# Design review: a nanobody against an archaeal chorismate mutase domain-containing protein

The target is a chorismate mutase domain-containing protein from Archaea, possibly a single domain of it.

Target sequence: MVRNYSEIRREILETDTQILNLIKKRQELFGELGDVKRRKGIPLLDSGEISERIIHLREEAARLSLDQESIVSIAEILERMAYRAQKSP

Starting nanobody, numbered sequentially rather than by an antibody scheme: QVQLVETGGGLVQAGGSLRLSCAASGRTFFIYSMAWFRQAPGTEREFVALISSDGSTRYADSVKGRFVISRDNDKNMAYLQMNSLKSEDTAIYYCGATFLEVDDDVPSTQNYLYWGQGTQVTVSS

The two are predicted to dock like this:
């Protein structure tokens, strides 16, 4: 089963689209989490949870043979977006 | 995994000046809010100044007009220019970084995710 150049390029674009869909889903989940925190009087900022998620992603990057420093950089951006999603309804 | 290293501390006479530097590792410095906190013996770490990713700054009332925070994104550096130093400025100064927006009027240590080891500033009378 050998994919040609055009098939590979198409699959990359489809993969990129799925990455964006998952980021959007992540944003929606943090929006819901923000609503729960506000209703229960829980502070939106939880640096321990943020650190745990980043550590988890770094460990998953190692298991997947991805560059850990690059994945941590991506994770920091995702967490910034998540924090913003919690603040904005 | 971001490492922060402070330099520039030392002994200085009251009325003098020092410039602290904070070197950051990593590839995302441009999104960080950088801050300086300080801690005198027997006290909690207190906010001194911050500079947001867009360059906006905030200062503790006790240092306004005397201290200037700045950054250089090309070098992954943050700086604290301390002028007109007083004996009450004596403390260990810590550099902090976060990729989260800091909305609080008086930022706290909980806002910051990465920390340096600190540099001693001693102001003699």

All structures and effects here come from comparing computed predictions, not from measurement.

Design 1. Benchmarked against the starting nanobody, the F99Y variant ranks far higher for predicted binding. In CDR3, Phe99 lies against target Ile50, Ile54, Glu76 and Glu79. Tyr99 sits among target Leu45, Ile50, Glu79, Arg80 and Tyr83 and hydrogen-bonds to the Glu76 backbone, so the hydroxyl plausibly anchors the ring. Binder Ile31 and Ser53 gain contacts, while binder Tyr32 and Tyr114 lose hydrogen bonds to target Glu76. This becomes the template, the best design so far, on which further swaps are made.

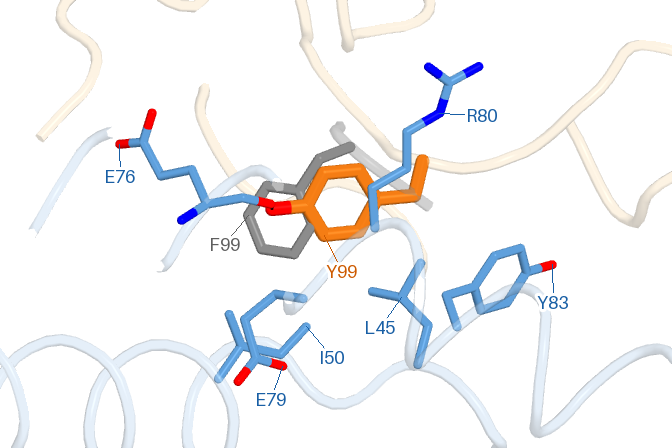
F99Y, with the old binder laid onto the new pose, showing the old side chain in gray, the new in orange, and target Leu45, Ile50, Glu76, Glu79, Arg80 and Tyr83 in blue. Throughout, dashed lines are the polar contacts of just the one model drawn; the text follows the consensus of the predictions, so the two can differ.

Design 2. N111S is predicted to weaken affinity sharply. Asn111, in CDR3, only grazes target Leu45, and the serine variant cannot be placed reliably on the target. So faint a contact does not explain so large a loss. The template stays.

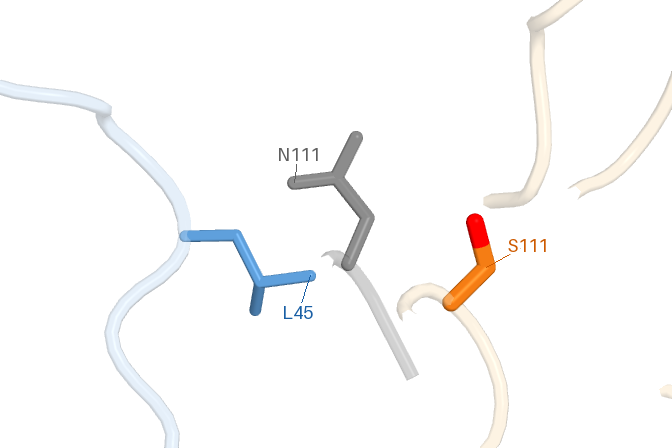
N111S beside target Leu45.

Design 3. My read on N111T is a large predicted loss in affinity. Threonine puts a branched side chain where binder Asn111 brushes target Leu45, but without a dependable model of the complex the cause remains open. The swap is dropped.

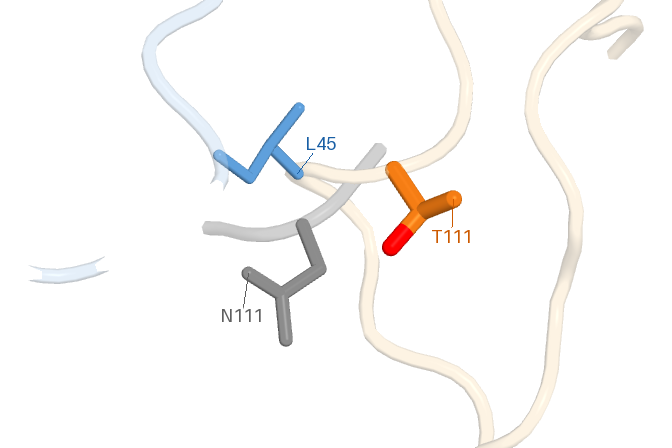
N111T beside target Leu45.

Design 4. Versus the template, Y32F/D104E/N111S is predicted to be the stronger binder. Phe32, in CDR1, rests more fully on target Glu76 than tyrosine does. In CDR3, the longer Glu104 keeps aspartate's salt bridge to target Lys87 and hydrogen bond to target Tyr83, and adds packing against that tyrosine. Binder Ser111 hydrogen-bonds to the target's Leu45 backbone, and its neighbours Gln110 and Tyr112 gain backbone hydrogen bonds to target Ser47. Binder Glu101 and Asp103 lose their bridges to target Lys87. No swap can take sole credit, and since N111S alone is harmful, its effect appears to depend on context. All three enter the template.

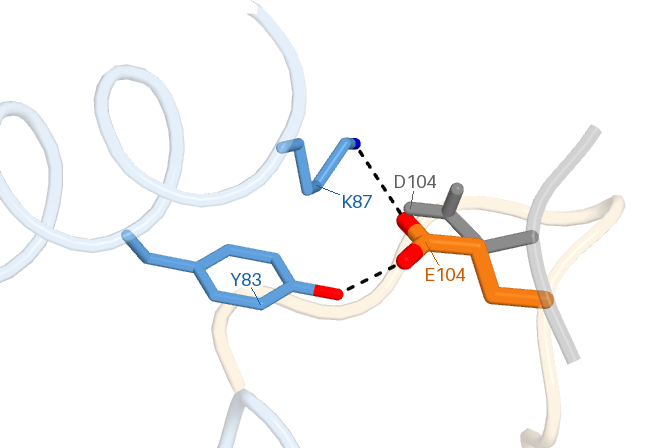
D104E with target Tyr83 and Lys87.

Design 5. Set against the template, I31F/S53D/Y99S ranks far lower for predicted binding and is discarded. No credible complex emerges. In the template, all three positions contact target Arg80: Ile31 from CDR1, Ser53 from CDR2 and Tyr99 from CDR3. Removing the tyrosine ring could leave a cavity, though the other swaps may contribute.

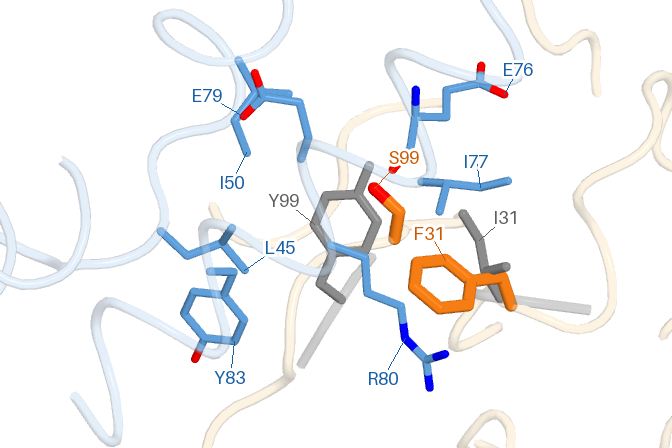
Y99S and I31F laid onto the template's pose, with target residues including Glu76, Ile77 and Arg80.

Design 6. Y114F weakens predicted affinity. Tyr114, at the end of CDR3, leans on target Glu76 and hydrogen-bonds to it in the current template, whereas phenylalanine hardly reaches it. Binder Gln110 and Tyr112 also lose backbone bonding to target Ser47. The hydroxyl probably both engages the acid and steadies the loop, and Tyr114 stays.

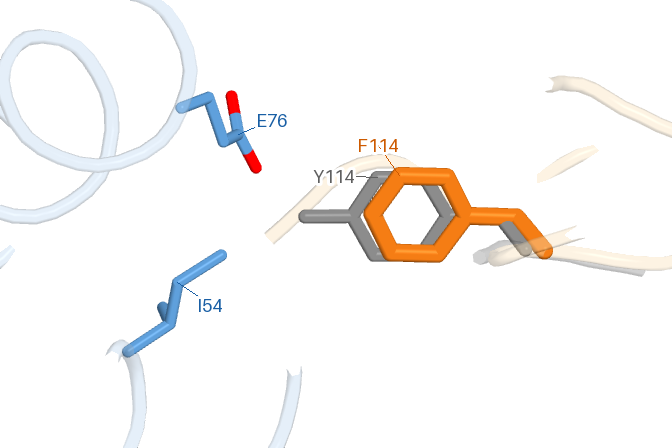
Y114F with target Ile54 and Glu76.

Design 7. I read Q110R as probably making no real difference to predicted affinity. This CDR3 position holds target Ser47 through its backbone, which arginine does just as glutamine does. An added contact with target Pro43 brings no evident benefit, and the template is unchanged.

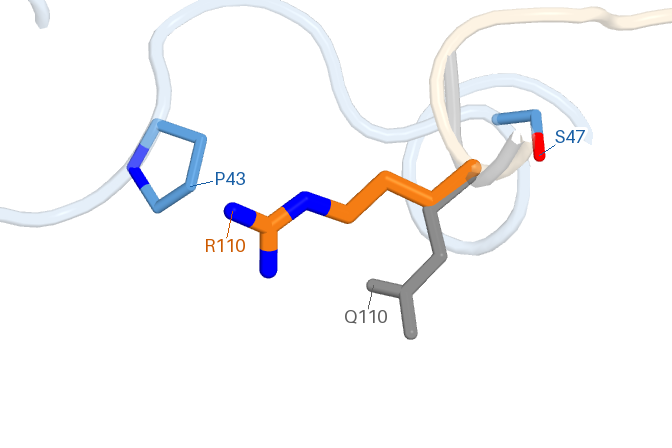
Q110R with target Pro43 and Ser47.

Design 8. Compared with the template, L113I is expected to bind about equally well. Leu113, in CDR3, touches target Ile50 and Ser51, while isoleucine keeps only Ile50. This suggests that the Ser51 contact is dispensable. The swap is not adopted.

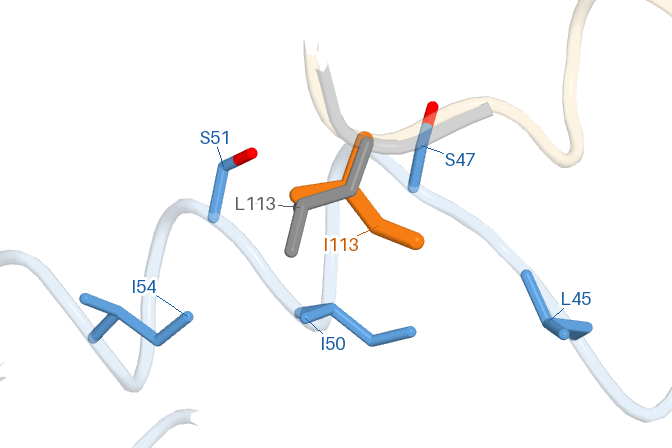
L113I with target residues including Ile50 and Ser51.

Design 9. Benchmarked against the template, L100I/E101L/Y112K ranks far lower for computed binding and is set aside. In the template's CDR3, Leu100 meets target Leu45, Glu101 pairs with target Arg84, and the Tyr112 backbone bonds to target Ser47. Leucine cannot form that salt bridge, which is one possible cause, but the variant's placement is too uncertain to tell.

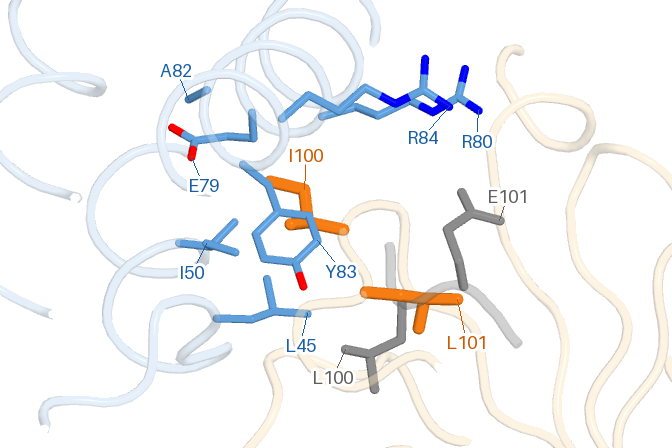
L100I and E101L laid onto the template's pose, with target residues including Leu45, Tyr83 and Arg84.

Design 10. F30N/P107G/S108A/Q110R improves predicted affinity. Binder positions 30 in CDR1 and 107 and 108 in CDR3 make no lasting target contact before or after. Binder Arg110 again reaches target Pro43, a change that is neutral alone, and framework Gln1 gains a hydrogen bond to target Arg58. Binder Thr28 and Leu113 lose touch with target Ile77 and Ser51, respectively. The contacts do not clearly explain the gain, which may come from loop shape or flexibility. All four swaps join the template.

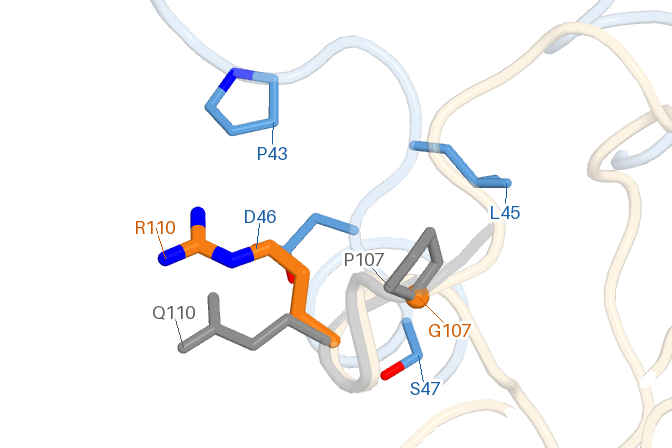
Q110R and P107G with target Pro43, Leu45, Asp46 and Ser47.

Design 11. My read on R27N is no real change in predicted affinity. Arg27, in CDR1, hydrogen-bonds to target Ser70 and the Glu69 backbone, and the shorter asparagine bonds to target Ser73 instead. The link from binder Gln1 to target Arg58 disappears, so these polar contacts seem exchangeable. The template keeps Arg27.

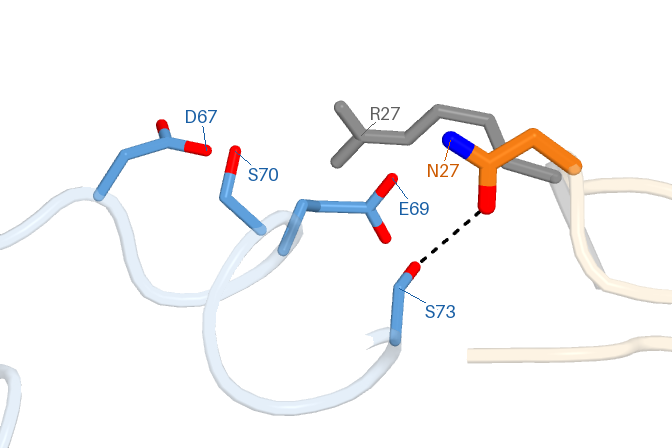
R27N with target Asp67, Glu69, Ser70 and Ser73.

Design 12. Versus the template, T28L/I31V/F32A/Y99H is predicted to be much the weaker binder, and it is dropped. The template's Thr28, Ile31, Phe32 and Tyr99 all contact target Glu76. The swaps remove threonine's hydroxyl and shrink the other three side chains, which may undo the fit around that helix, although there is no trustworthy structure to confirm it.

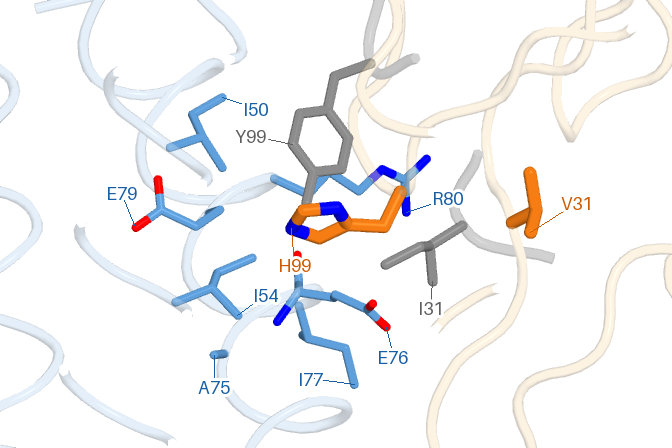
Y99H and I31V laid onto the template's pose, with target residues including Glu76, Ile77 and Arg80.

Design 13. Set against the template, Y99L/E101K/L113I ranks far lower for predicted binding. Binder Leu99 keeps much of tyrosine's packing but loses target Ile50 and the bond to the Glu76 backbone. Binder Lys101 puts a positive charge beside target Arg84, replacing a salt bridge with likely repulsion. Hydrogen bonds from binder Ile31 and Ser53 to target Arg80 also go. Since L113I alone is neutral, suspicion falls on the other two swaps. None is kept.

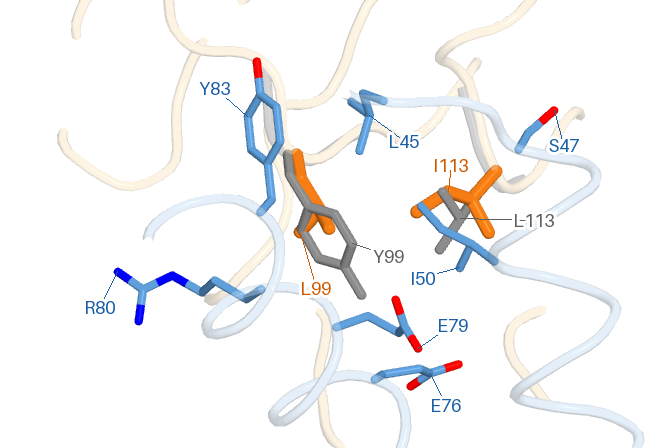
Y99L and L113I with target residues including Leu45, Ile50 and Glu76.

Design 14. T28H/T98Q/E104Q is predicted to weaken affinity greatly, so the template stands. No binding mode can be assigned with confidence. The template's Thr28 hydrogen-bonds to target Glu76, its Thr98 skims target Leu45, and its Glu104 pairs with target Lys87. Bulkier replacements for the threonines or the loss of the negative charge could each be responsible.

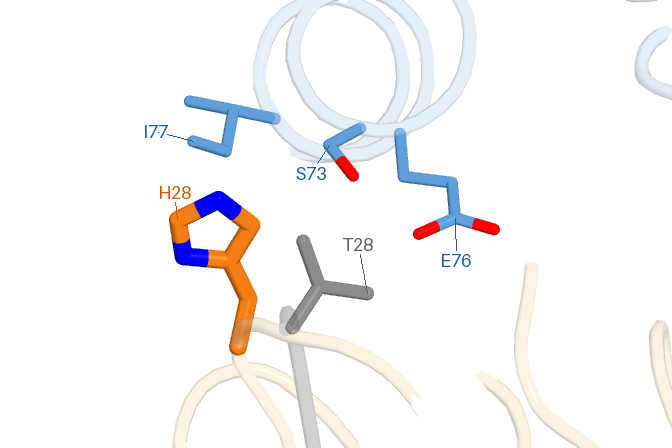
T28H with target Ser73, Glu76 and Ile77.

Design 15. I read I31W/R110Y/S111K as a large loss in predicted affinity. In the template, binder Ile31 fits against target Glu76, Ile77 and Arg80, while binder Arg110 and Ser111 lie along the target's Pro43 to Ser47 stretch. Tryptophan and lysine may be too large for their sites, but the variant has no reliable placement to check this against. It is not carried forward.

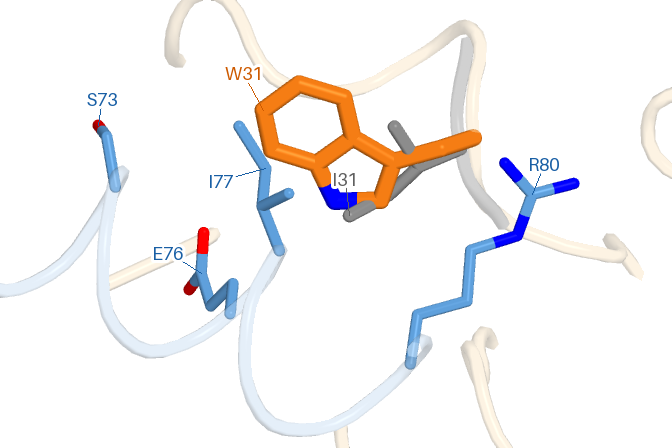
I31W laid onto the template's pose, with target Ser73, Glu76, Ile77 and Arg80.

Design 16. Compared with the template, R27N/L100A/Y112D is expected to bind far more weakly and is discarded. Binder Asn27 bonds to target Ser73, as it does in its neutral solo test. Binder Ala100 gives up most of leucine's contact with target Leu45, and binder Asp112 keeps the backbone bond to target Ser47 while trading a ring for a charge. Packing with target Arg80 and Pro43 also thins. The CDR3 swaps are the likelier causes, but cannot be separated.

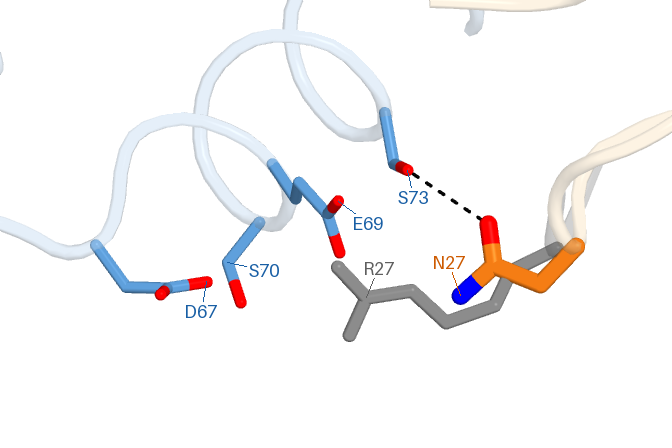
R27N with target Asp67, Glu69, Ser70 and Ser73.

Design 17. Benchmarked against the template, Y99E/L100Y/R110K ranks far lower for predicted binding and is dropped. The modelled complex is uncertain, so only the old contacts offer clues. Binder Glu99 would bring an acid among target Leu45, Ile50 and Glu79, a poor match for hydrophobic and acidic neighbours. The other swaps may disturb packing with target Leu45 and Pro43.

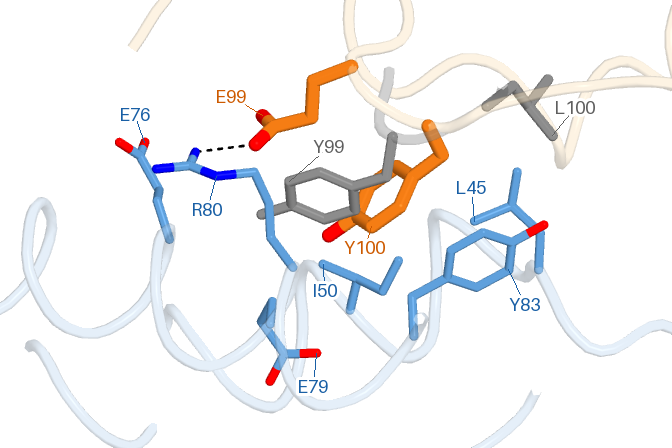
Y99E and L100Y with target residues including Leu45, Ile50 and Glu79.

Design 18. S53R/Y99F/E104G/S111E sharply weakens predicted affinity. Binder Arg53 replaces a hydrogen bond to target Arg80 with a nearby like charge. Binder Phe99 and Glu111 keep their packing but lose bonds to the backbones of target Glu76 and Leu45, respectively. Binder Gly104 lets go of target Tyr83 and Lys87, although binder Asp103 takes over the salt bridge. These polar losses plausibly add up, and the template stays.

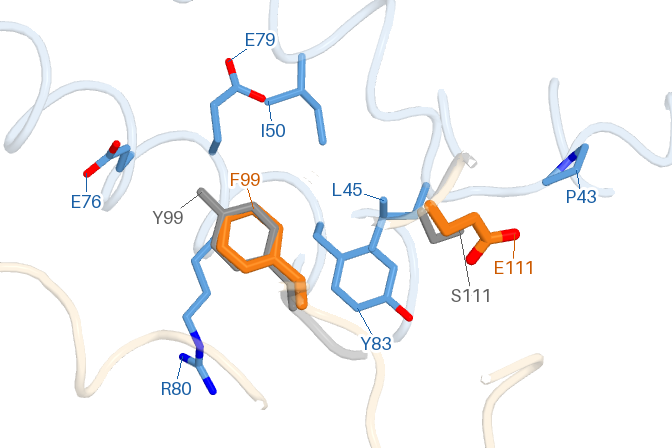
Y99F and S111E with target residues including Leu45, Glu76 and Tyr83.

Design 19. My read on S53F/L100M/Y114T is a large predicted loss in affinity. Binder Phe53 rests against target Arg80 without serine's hydrogen bond, and binder Met100 only brushes target Leu45 and Tyr83. Binder Thr114 loses tyrosine's hold on target Glu76, which fits the cost seen with Y114F. A new backbone bond from framework Val2 to that glutamate apparently does not compensate. The swaps are not kept.

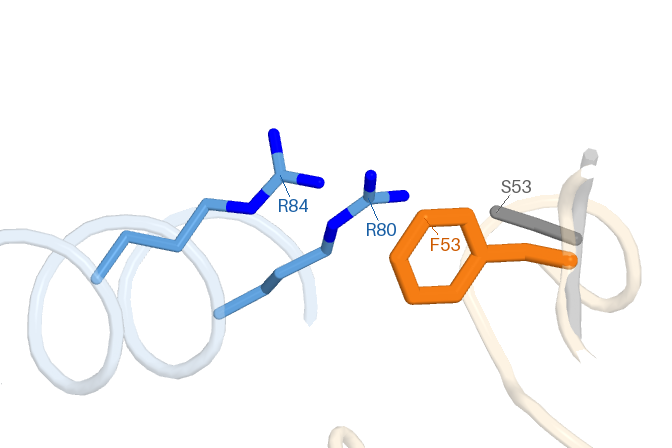
S53F with target Arg80 and Arg84.

The best overall is design 10, which ranks far above the starting nanobody for predicted binding and has a confidently modelled interface. It carries F30N/Y32F/F99Y/D104E/P107G/S108A/Q110R/N111S.

Final sequence: QVQLVETGGGLVQAGGSLRLSCAASGRTFNIFSMAWFRQAPGTEREFVALISSDGSTRYADSVKGRFVISRDNDKNMAYLQMNSLKSEDTAIYYCGATYLEVDEDVGATRSYLYWGQGTQVTVSS

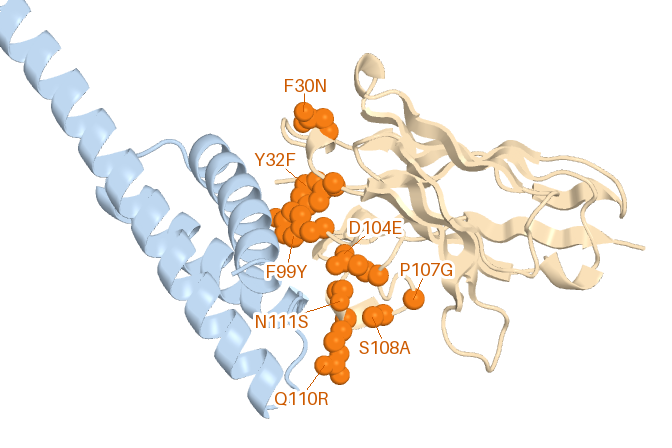
The final complex, with the target in pale blue, the binder in pale orange and side chains that differ from the start as orange spheres.

The predictions most clearly favor tyrosine at binder positions 99 and 114, where single swaps show it outranking phenylalanine. Tyr99 fills the site among target Leu45, Ile50, Glu79, Arg80 and Tyr83, and both tyrosines hydrogen-bond to target Glu76.

On the weaker evidence of combined swaps, they favor acids at binder positions 101 and 104, facing target Arg84 and Lys87, and a small polar Ser53 facing target Arg80. They also favor binder Thr28 with hydrophobic Ile31 and Phe32 around target Glu76, and binder Leu100 against target Leu45. Binder residues 110 to 112 hold target Leu45 and Ser47 through hydrogen bonds involving the backbone, with Ser111 introduced successfully only alongside Y32F/D104E. Binder positions 27, 110 and 113 tolerate the single swaps tried.

The predictions disfavor designs that put positive charge near target Arg80 or Arg84, strip either key tyrosine of its hydroxyl or ring, or change binder Asn111 to serine or threonine in isolation.